Fitting an antibody to an anti-sigma factor antagonist

The target is an anti-sigma factor antagonist, a type of bacterial protein that helps regulate transcription. The binder is an antibody Fv, with heavy and light chains each numbered sequentially from its first residue.

Target sequence: MQMTLGEAGGALVIELRETRLDAAVAIRFKDAIRSATAHPGSPVILDLGKVEFMDSSGLGAIVGAMKLLGPERPLEIAALSPGVRKVFRLTRMDTVFRIHDRAPDAQALPAAG

Starting antibody: VH: QVQLVQSGAEVKKPGSSVKVSCKASGGTVRKLFISWVRQAPGQGLEWMGWIYSLFGRINYAQKFQGRVIITADESSNTAYMELNSLKSEDTAVYYCAKEPEVDLRPDDEDDDGYLHIWGQGTMVTVSS VL: DIVLTQTPLSLPVSLGDQASISCRSSQSFVDEFGVVYLHWYLQKPGQSPKLLIYKVSNRDSGVPDRFSGSGSGTDFTLKISRVEAEDLGVYFCSQALGATQFTFGAGTKLELK

A model of the two together, with the target as the first chain:
Amino acid sequence: MQMTLGEAGGALVIELRETRLDAAVAIRFKDAIRSATAHPGSPVILDLGKVEFMDSSGLGAIVGAMKLLGPERPLEIAALSPGVRKVFRLTRMDTVFRIHDRAPDAQALPAAG
Amino acid sequence: QVQLVQSGAEVKKPGSSVKVSCKASGGTVRKLFISWVRQAPGQGLEWMGWIYSLFGRINYAQKFQGRVIITADESSNTAYMELNSLKSEDTAVYYCAKEPEVDLRPDDEDDDGYLHIWGQGTMVTVSS
Amino acid sequence: DIVLTQTPLSLPVSLGDQASISCRSSQSFVDEFGVVYLHWYLQKPGQSPKLLIYKVSNRDSGVPDRFSGSGSGTDFTLKISRVEAEDLGVYFCSQALGATQFTFGAGTKLELK
Repeated sequence: MQMTLGEAGGALVIELRETRLDAAVAIRFKDAIRSATAHPGSPVILDLGKVEFMDSSGLGAIVGAMKLLGPERPLEIAALSPGVRKVFRLTRMDTVFRIHDRAPDAQALPAAG
Repeated sequence: QVQLVQSGAEVKKPGSSVKVSCKASGGTVRKLFISWVRQAPGQGLEWMGWIYSLFGRINYAQKFQGRVIITADESSNTAYMELNSLKSEDTAVYYCAKEPEVDLRPDDEDDDGYLHIWGQGTMVTVSS
Repeated sequence: DIVLTQTPLSLPVSLGDQASISCRSSQSFVDEFGVVYLHWYLQKPGQSPKLLIYKVSNRDSGVPDRFSGSGSGTDFTLKISRVEAEDLGVYFCSQALGATQFTFGAGTKLELK
């Protein structure tokens, strides 16, 4: 699972470097999010700027990540491509997540254990 | 082609509850946005809420929040609307209606946000 | 909430007349894709509503081309070029921006003089 961790304004920024978020990637995504968010606390911003395709499995994985984090740790989304934004609209998941037009400029974090 | 068939007419007393069913055929209720809309005699249409059970999404009109429960049962391919604490003002025909099936393929038409196919309606009469 | 105001509430016609029905919204509701979720339904006596026009101007399958929808901003119009007996009934406009709330106009009754 290719992703980059960063920090911006007290939020953990997770850049997904995959171009597709589908059934083939969904399990690896869930495991990677669990590892990346092992430290408690800050809101999480998921940068999807490189994701060009998403299906229902991919969206289900994002919903799973939100449930993993719980109500006290918000999951926010950034930089949706037009096609992926349409997926959120057609399922009305755009009313569930805060969606930013652009990812914040993030300071890179070392790989955490 | 999806068809929606609703349960039969009901006569209820004030303070009771009613549960109307909406059975889908030719499609899977889990994959559909199903709305409930009512129409009092001689009146217009009033949206009550929708369910999209694939992602566990339910949305109610503010007027009915706390009195309406919308559910779906995948095994019977049926959506339900339950309205509690009935009043005479709740006398109406209750419709279920579906939007086009959500299709997440990249180049599909933007078929969302409209009530494409309607059930036949269920008359609910609330009288003392 | 978005309020839809239909005029007229009653429209008496002779068969073969042109008819025009107005729907005005309390606010603009164009989404980021330029989509306006403004729809028209016909309810004939004793029947369920039937979709005629979706997203301002798109005729549903099987709707005759004598029906046309137009409009922008807050002002929308349904036109019937030559009224036939099967067109009599109540016409409702509807909106669904953001898909969190749906609203209907009060209806316009198209009836014989």

The site is mostly helical. On the target, F53, L59, V87, L90, M93 and V96 offer greasy surface beside the polar S56, T91 and T95, while R85, K86, R89 and the loop residue R92 supply positive charge.

All structures here are computed, and every verdict on binding is calculated from them rather than measured. Each round applies its swaps to the reference, the best design so far, beginning with the starting antibody.

Round 1. Problem: Heavy Y52 rests against target T91, and light D31 forms a salt bridge with target R89. What happens with heavy Y52S and light D31A? Solution: Predicted affinity is far lower, and both swaps are dropped. No reliable bound structure emerges, so new contacts cannot be read. Losing the ring, the charge or both may be responsible.

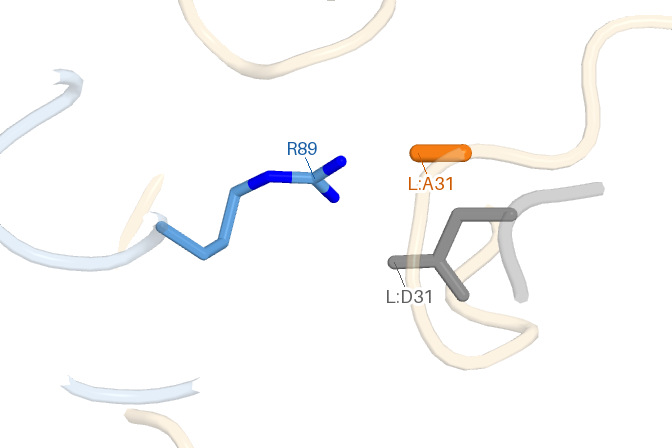
Light D31A near target R89, laid onto the reference's pose, with the old side chain gray, the new one orange and target residues blue. Only one of the repeated predictions is pictured each time, with dashes for its possible hydrogen bonds; only those that persist from model to model count as bonds in the text.

Round 2. Problem: Heavy F33 touches target T91 and R92, heavy Y52 touches T91, and heavy F55 covers S56, L59 and T91. How do heavy F33Y, Y52A and F55Y fare? Solution: The variant ranks far lower, with no dependable placement on the target, and the reference stands. Removing one ring and adding hydroxyls to its neighbors may disrupt a close fit around T91.

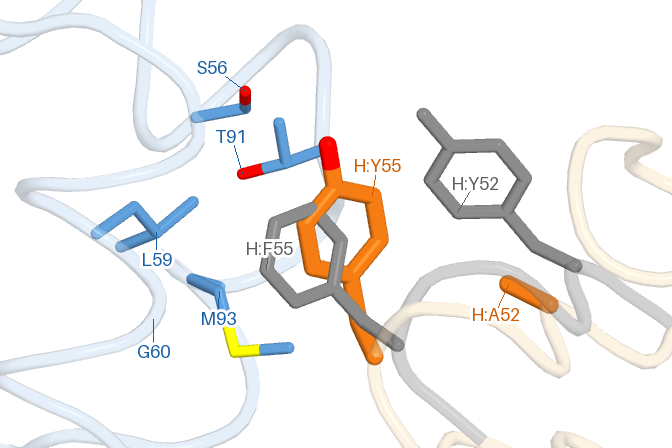
Heavy F55Y and Y52A with target S56, L59, G60, T91 and M93.

Round 3. Problem: Heavy Y52 meets target T91, while light F33 lies along target R85 and K86. What do heavy Y52L and light F33L do? Solution: They are predicted to weaken binding and are not kept. Heavy L52 only grazes T91, and light L33 contacts R89 instead of its former partners. Heavy F55 gains target M93, but heavy V102 loses target L90. Leucine may lack the broad face that the rings offer.

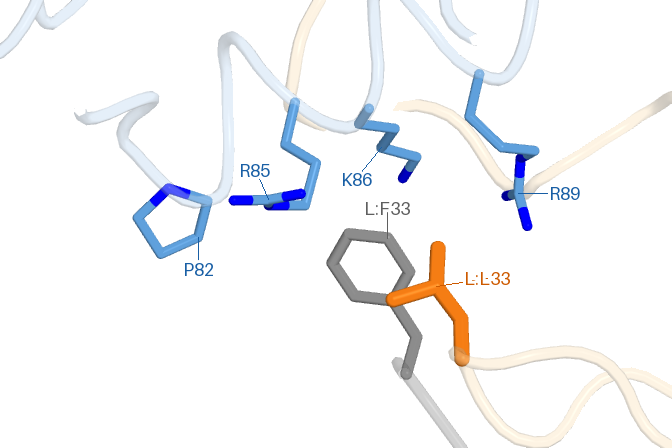
Light F33L with target P82, R85, K86 and R89.

Round 4. Problem: Heavy F33 touches target T91 and R92, heavy E99 forms a salt bridge with R92, and light F33 touches R85 and K86. What comes of heavy F33E, heavy E99D and light F33W? Solution: This design is predicted to bind far worse and is set aside, its position on the target uncertain. Extra negative charge might seem suited to R92, but it costs a ring, and the shorter aspartate may not reach. The bulky tryptophan could also contribute.

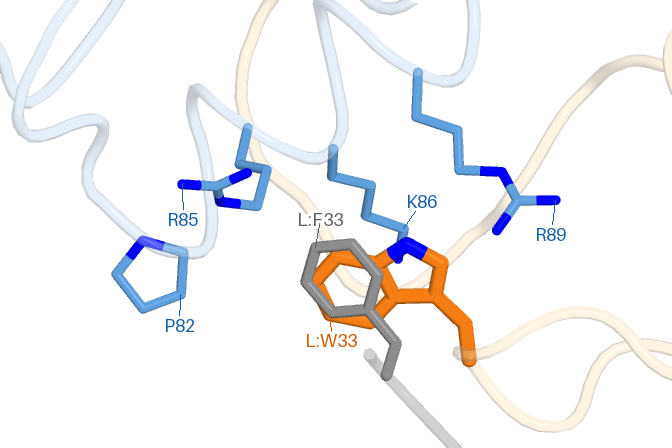
Light F33W with target P82, R85, K86 and R89.

Round 5. Problem: Heavy Y52 leans on target T91, and heavy D103 just brushes target L90. How does the antibody respond to heavy Y52H and D103P? Solution: Predicted affinity falls sharply, leaving the reference unchanged. There is no trustworthy complex to inspect. Histidine is smaller and more polar than tyrosine, and proline could bend the heavy CDR3 loop unfavorably.

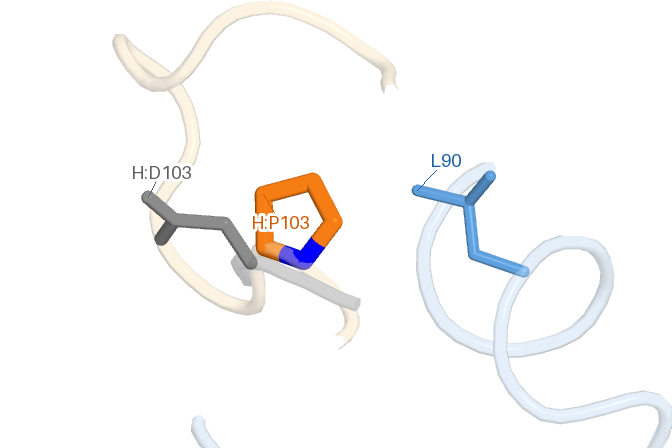
Heavy D103P with target L90.

Round 6. Problem: Heavy F33, Y52 and F55 all meet target T91, with F33 also reaching R92 and F55 reaching S56 and L59. What about heavy F33Y, Y52F and F55S? Solution: The combination ranks far lower and is discarded, without a credible bound structure. The hydroxyl changes look modest, whereas serine removes a whole hydrophobic ring, but their effects cannot be separated.

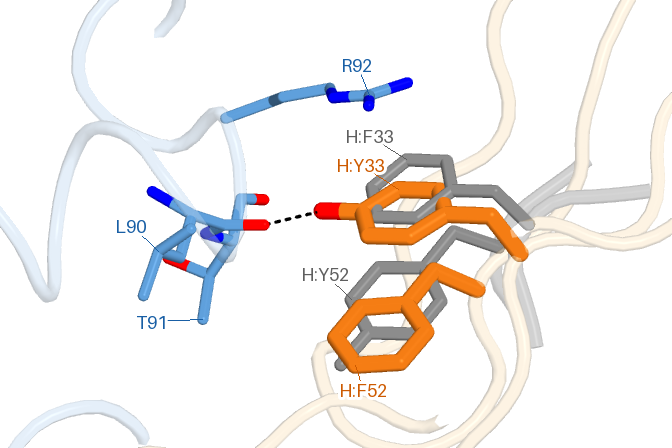
Heavy F33Y and Y52F with target L90, T91 and R92.

Round 7. Problem: Heavy F55 covers target S56, L59 and T91, and heavy V102 touches target L90. Where do heavy F55L and V102P lead? Solution: The variant is predicted to bind worse, so neither swap stays. L55 keeps L59 and T91 and adds M93 but loses S56, while P102 hardly reaches L90. Heavy D110 and light F33 also lose close packing against target K86. Reduced coverage is a plausible cause.

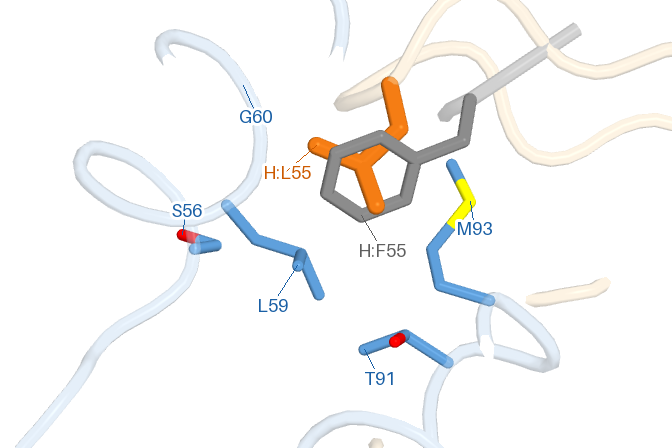
Heavy F55L with target S56, L59, G60, T91 and M93.

Round 8. Problem: Heavy L54 has no lasting target contact. Heavy R57 hydrogen-bonds to target T95 and the R92 backbone and touches M93 and V96, while light T100 touches T95. What follows from heavy L54I, heavy R57H and light T100D? Solution: Predicted affinity is higher, and this becomes the reference. H57 trades the backbone bond for packing against R92 and keeps the other contacts. Light D100 still meets T95, and I54 stays out of contact. Heavy F55 gains M93, although heavy D110 loses packing against K86 and light D31 loses its R89 bridge. Removing a positive charge and adding a negative one may suit this basic site, but no single swap can claim the gain.

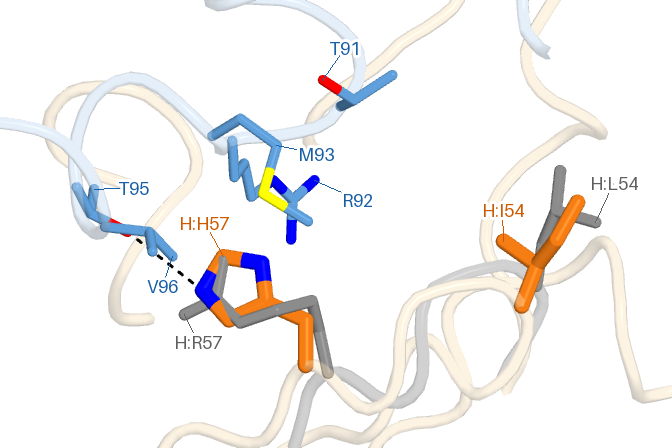
Heavy R57H and L54I with target T91, R92, M93, T95 and V96.

Round 9. Problem: In this reference, heavy L104 nestles among target S56, V87, L90 and T91. Heavy D110 bridges to K86 and touches L90, and light F33 spans R85, K86 and R89. How do heavy L104F, heavy D110N and light F33R compare? Solution: They are predicted to weaken binding and go no further. F104 gains target D55 but loses L90, N110 reduces the salt bridge to a hydrogen bond, and R33 holds no stable contact. The basic patch may repel the arginine.

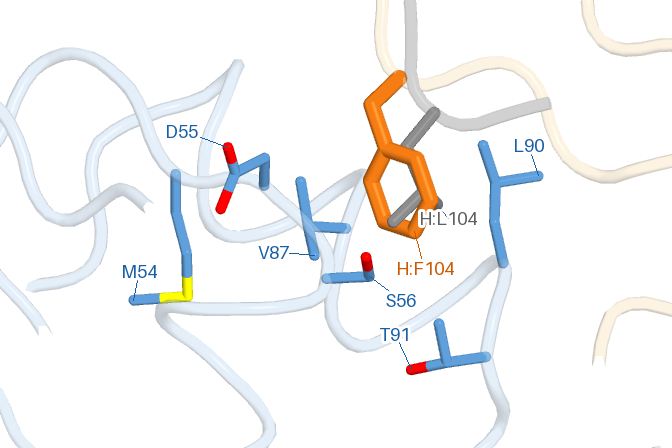
Heavy L104F with target M54, D55, S56, V87, L90 and T91.

Round 10. Problem: Heavy Y52 touches target T91, heavy L104 sits among S56, V87, L90 and T91, and light E32 pairs with R85. What is the effect of heavy Y52T, heavy L104E and light E32I? Solution: The design ranks far lower, yields no convincing complex and is dropped. Besides losing a ring, it puts charge at a largely greasy spot and removes it opposite an arginine, both likely mismatches.

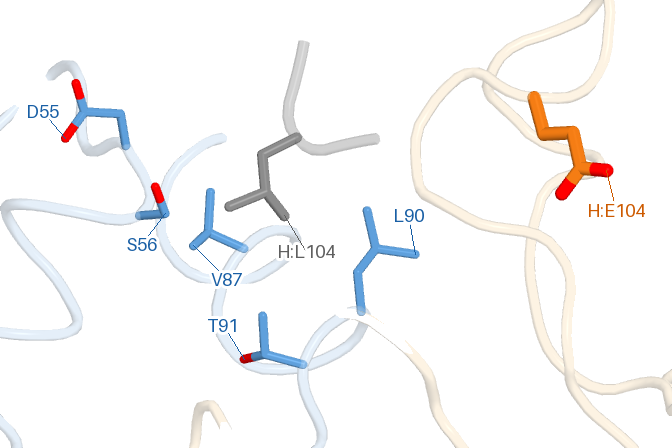
Heavy L104E, laid onto the reference's pose, with target D55, S56, V87, L90 and T91.

Round 11. Problem: Heavy F33 lies against target T91 and R92, while heavy D110 pairs with K86 and touches L90. What happens with heavy F33P and D110F? Solution: Predicted affinity is much lower, and the reference holds. The bound arrangement is too uncertain to interpret, though proline cannot supply an aromatic face and phenylalanine cannot form a salt bridge.

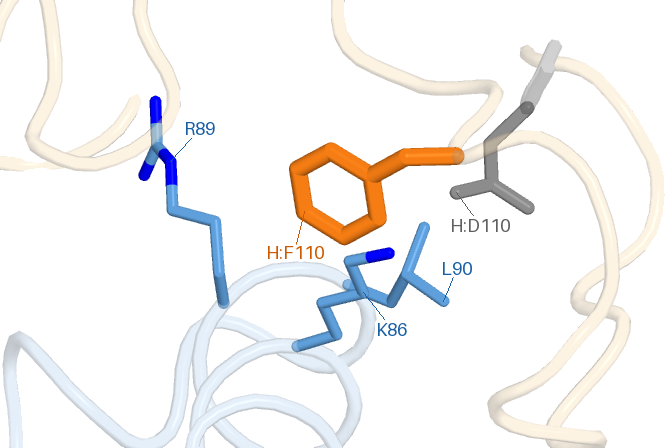
Heavy D110F with target K86, R89 and L90.

Round 12. Problem: Heavy H57 touches target R92, M93 and V96 and hydrogen-bonds to T95. Light F33 spans R85, K86 and R89. How do heavy H57Y and light F33Y fare? Solution: The pair is predicted to bind far worse and is not retained. Y57 loses R92, Y33 keeps only R85, and heavy L104 loses T91. Heavy D110 regains packing against K86 and light D31 its R89 bridge, evidently without compensating. The larger side chains may shift how the antibody sits.

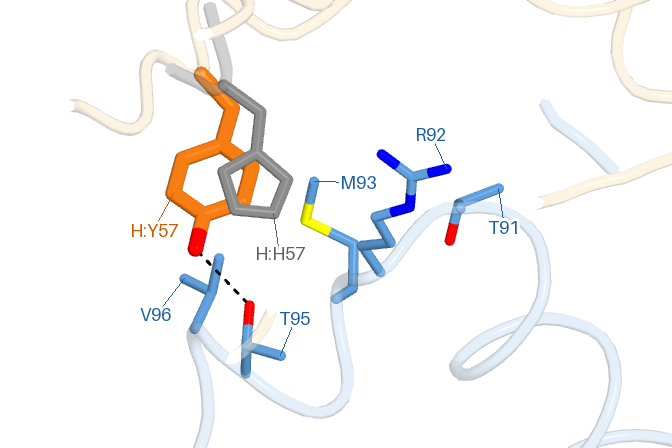
Heavy H57Y with target T91, R92, M93, T95 and V96.

Round 13. Problem: Neither heavy S53 nor light V35 makes sustained contact with the target. What do heavy S53P and light V35N do? Solution: The variant ranks higher and takes over as the reference. Both new residues remain out of contact, while heavy D110 recovers packing against target K86. Proline might steady the loop carrying heavy Y52 and F55, but direct contacts do not explain the gain.

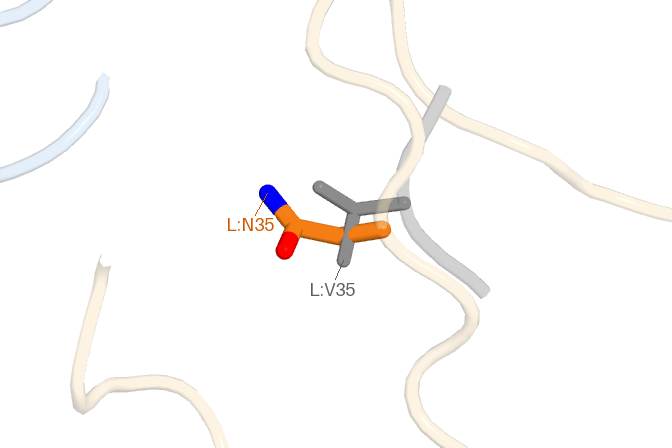
Light V35N, with no target residue close enough to be drawn.

Round 14. Problem: Heavy V102 touches target L90, and light F33 spans R85, K86 and R89. What comes of heavy V102I and light F33Y? Solution: Predicted affinity is about the same, so the reference stays. I102 keeps L90, and Y33 keeps K86 and R89 but not R85. Heavy D110 and light E32 lose packing against K86 and R85, respectively. The tolerance of light F33Y here points toward heavy H57Y as the trouble in round 12, although the surrounding swaps differ.

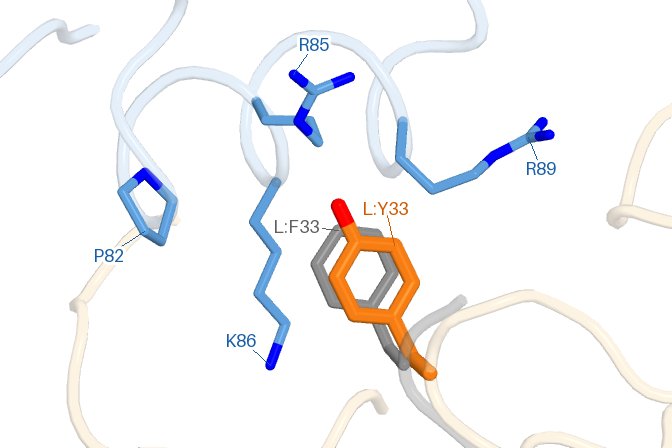
Light F33Y with target P82, R85, K86 and R89.

Round 15. Problem: Heavy R105 has no persistent target contact, and light D100 now rests against target R92. What is the effect of heavy R105E and light D100G? Solution: Together they are predicted to strengthen binding, and both are kept. E105 remains out of contact, and G100 only skims R92, so these contacts offer little explanation. The charge reversal may suit the basic site from a distance, or glycine may let the light CDR3 loop relax.

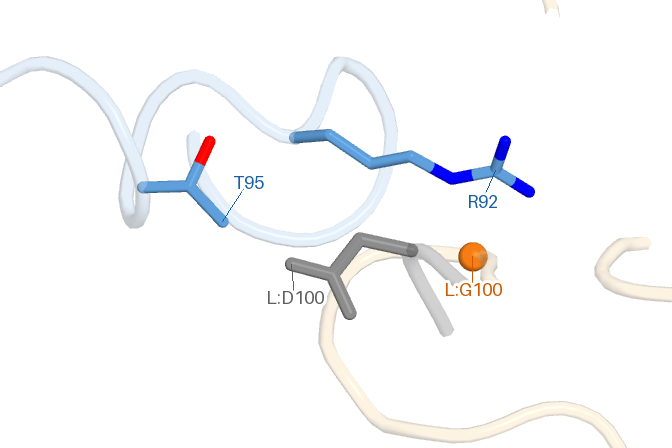
Light D100G with target R92 and T95.

The round 15 design is the best overall and is predicted to bind far better than the start. It carries heavy S53P, L54I, R57H and R105E, with light V35N and T100G (by way of aspartate).

Final antibody: VH: QVQLVQSGAEVKKPGSSVKVSCKASGGTVRKLFISWVRQAPGQGLEWMGWIYPIFGHINYAQKFQGRVIITADESSNTAYMELNSLKSEDTAVYYCAKEPEVDLEPDDEDDDGYLHIWGQGTMVTVSS VL: DIVLTQTPLSLPVSLGDQASISCRSSQSFVDEFGNVYLHWYLQKPGQSPKLLIYKVSNRDSGVPDRFSGSGSGTDFTLKISRVEAEDLGVYFCSQALGAGQFTFGAGTKLELK

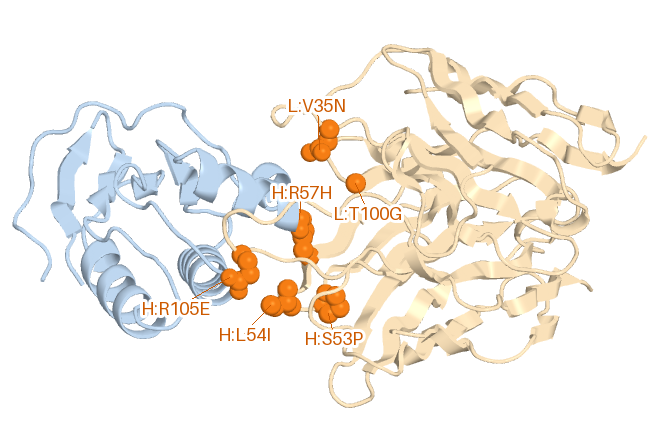
The final complex, with the target pale blue, the antibody pale orange and side chains that differ from the start as orange spheres.

The predictions favor an aromatic core around target T91 and R92, built from heavy F33, W50, Y52 and F55, with compact H57 against R92, M93 and V96. Hydrophobic heavy L104 sits by target V87 and L90, and heavy P106 meets target F53. The target's positive charges find acidic partners: heavy E99 for R92, heavy D110 for K86 and light E32 for R85. Light F33 lies across R85, K86 and R89, and the backbone of light G98 hydrogen-bonds to R89.

The predictions weigh against replacing heavy F33, Y52 or F55, putting charge at heavy 104, removing those acidic partners or adding positive charge at light 33. Tyrosine at heavy 57 is also suspect. Because swaps always come in groups, each caution is an inference. Every improving round changes at least one residue that makes no steady target contact, so the predictions favor preserving the core while tuning the loops around it.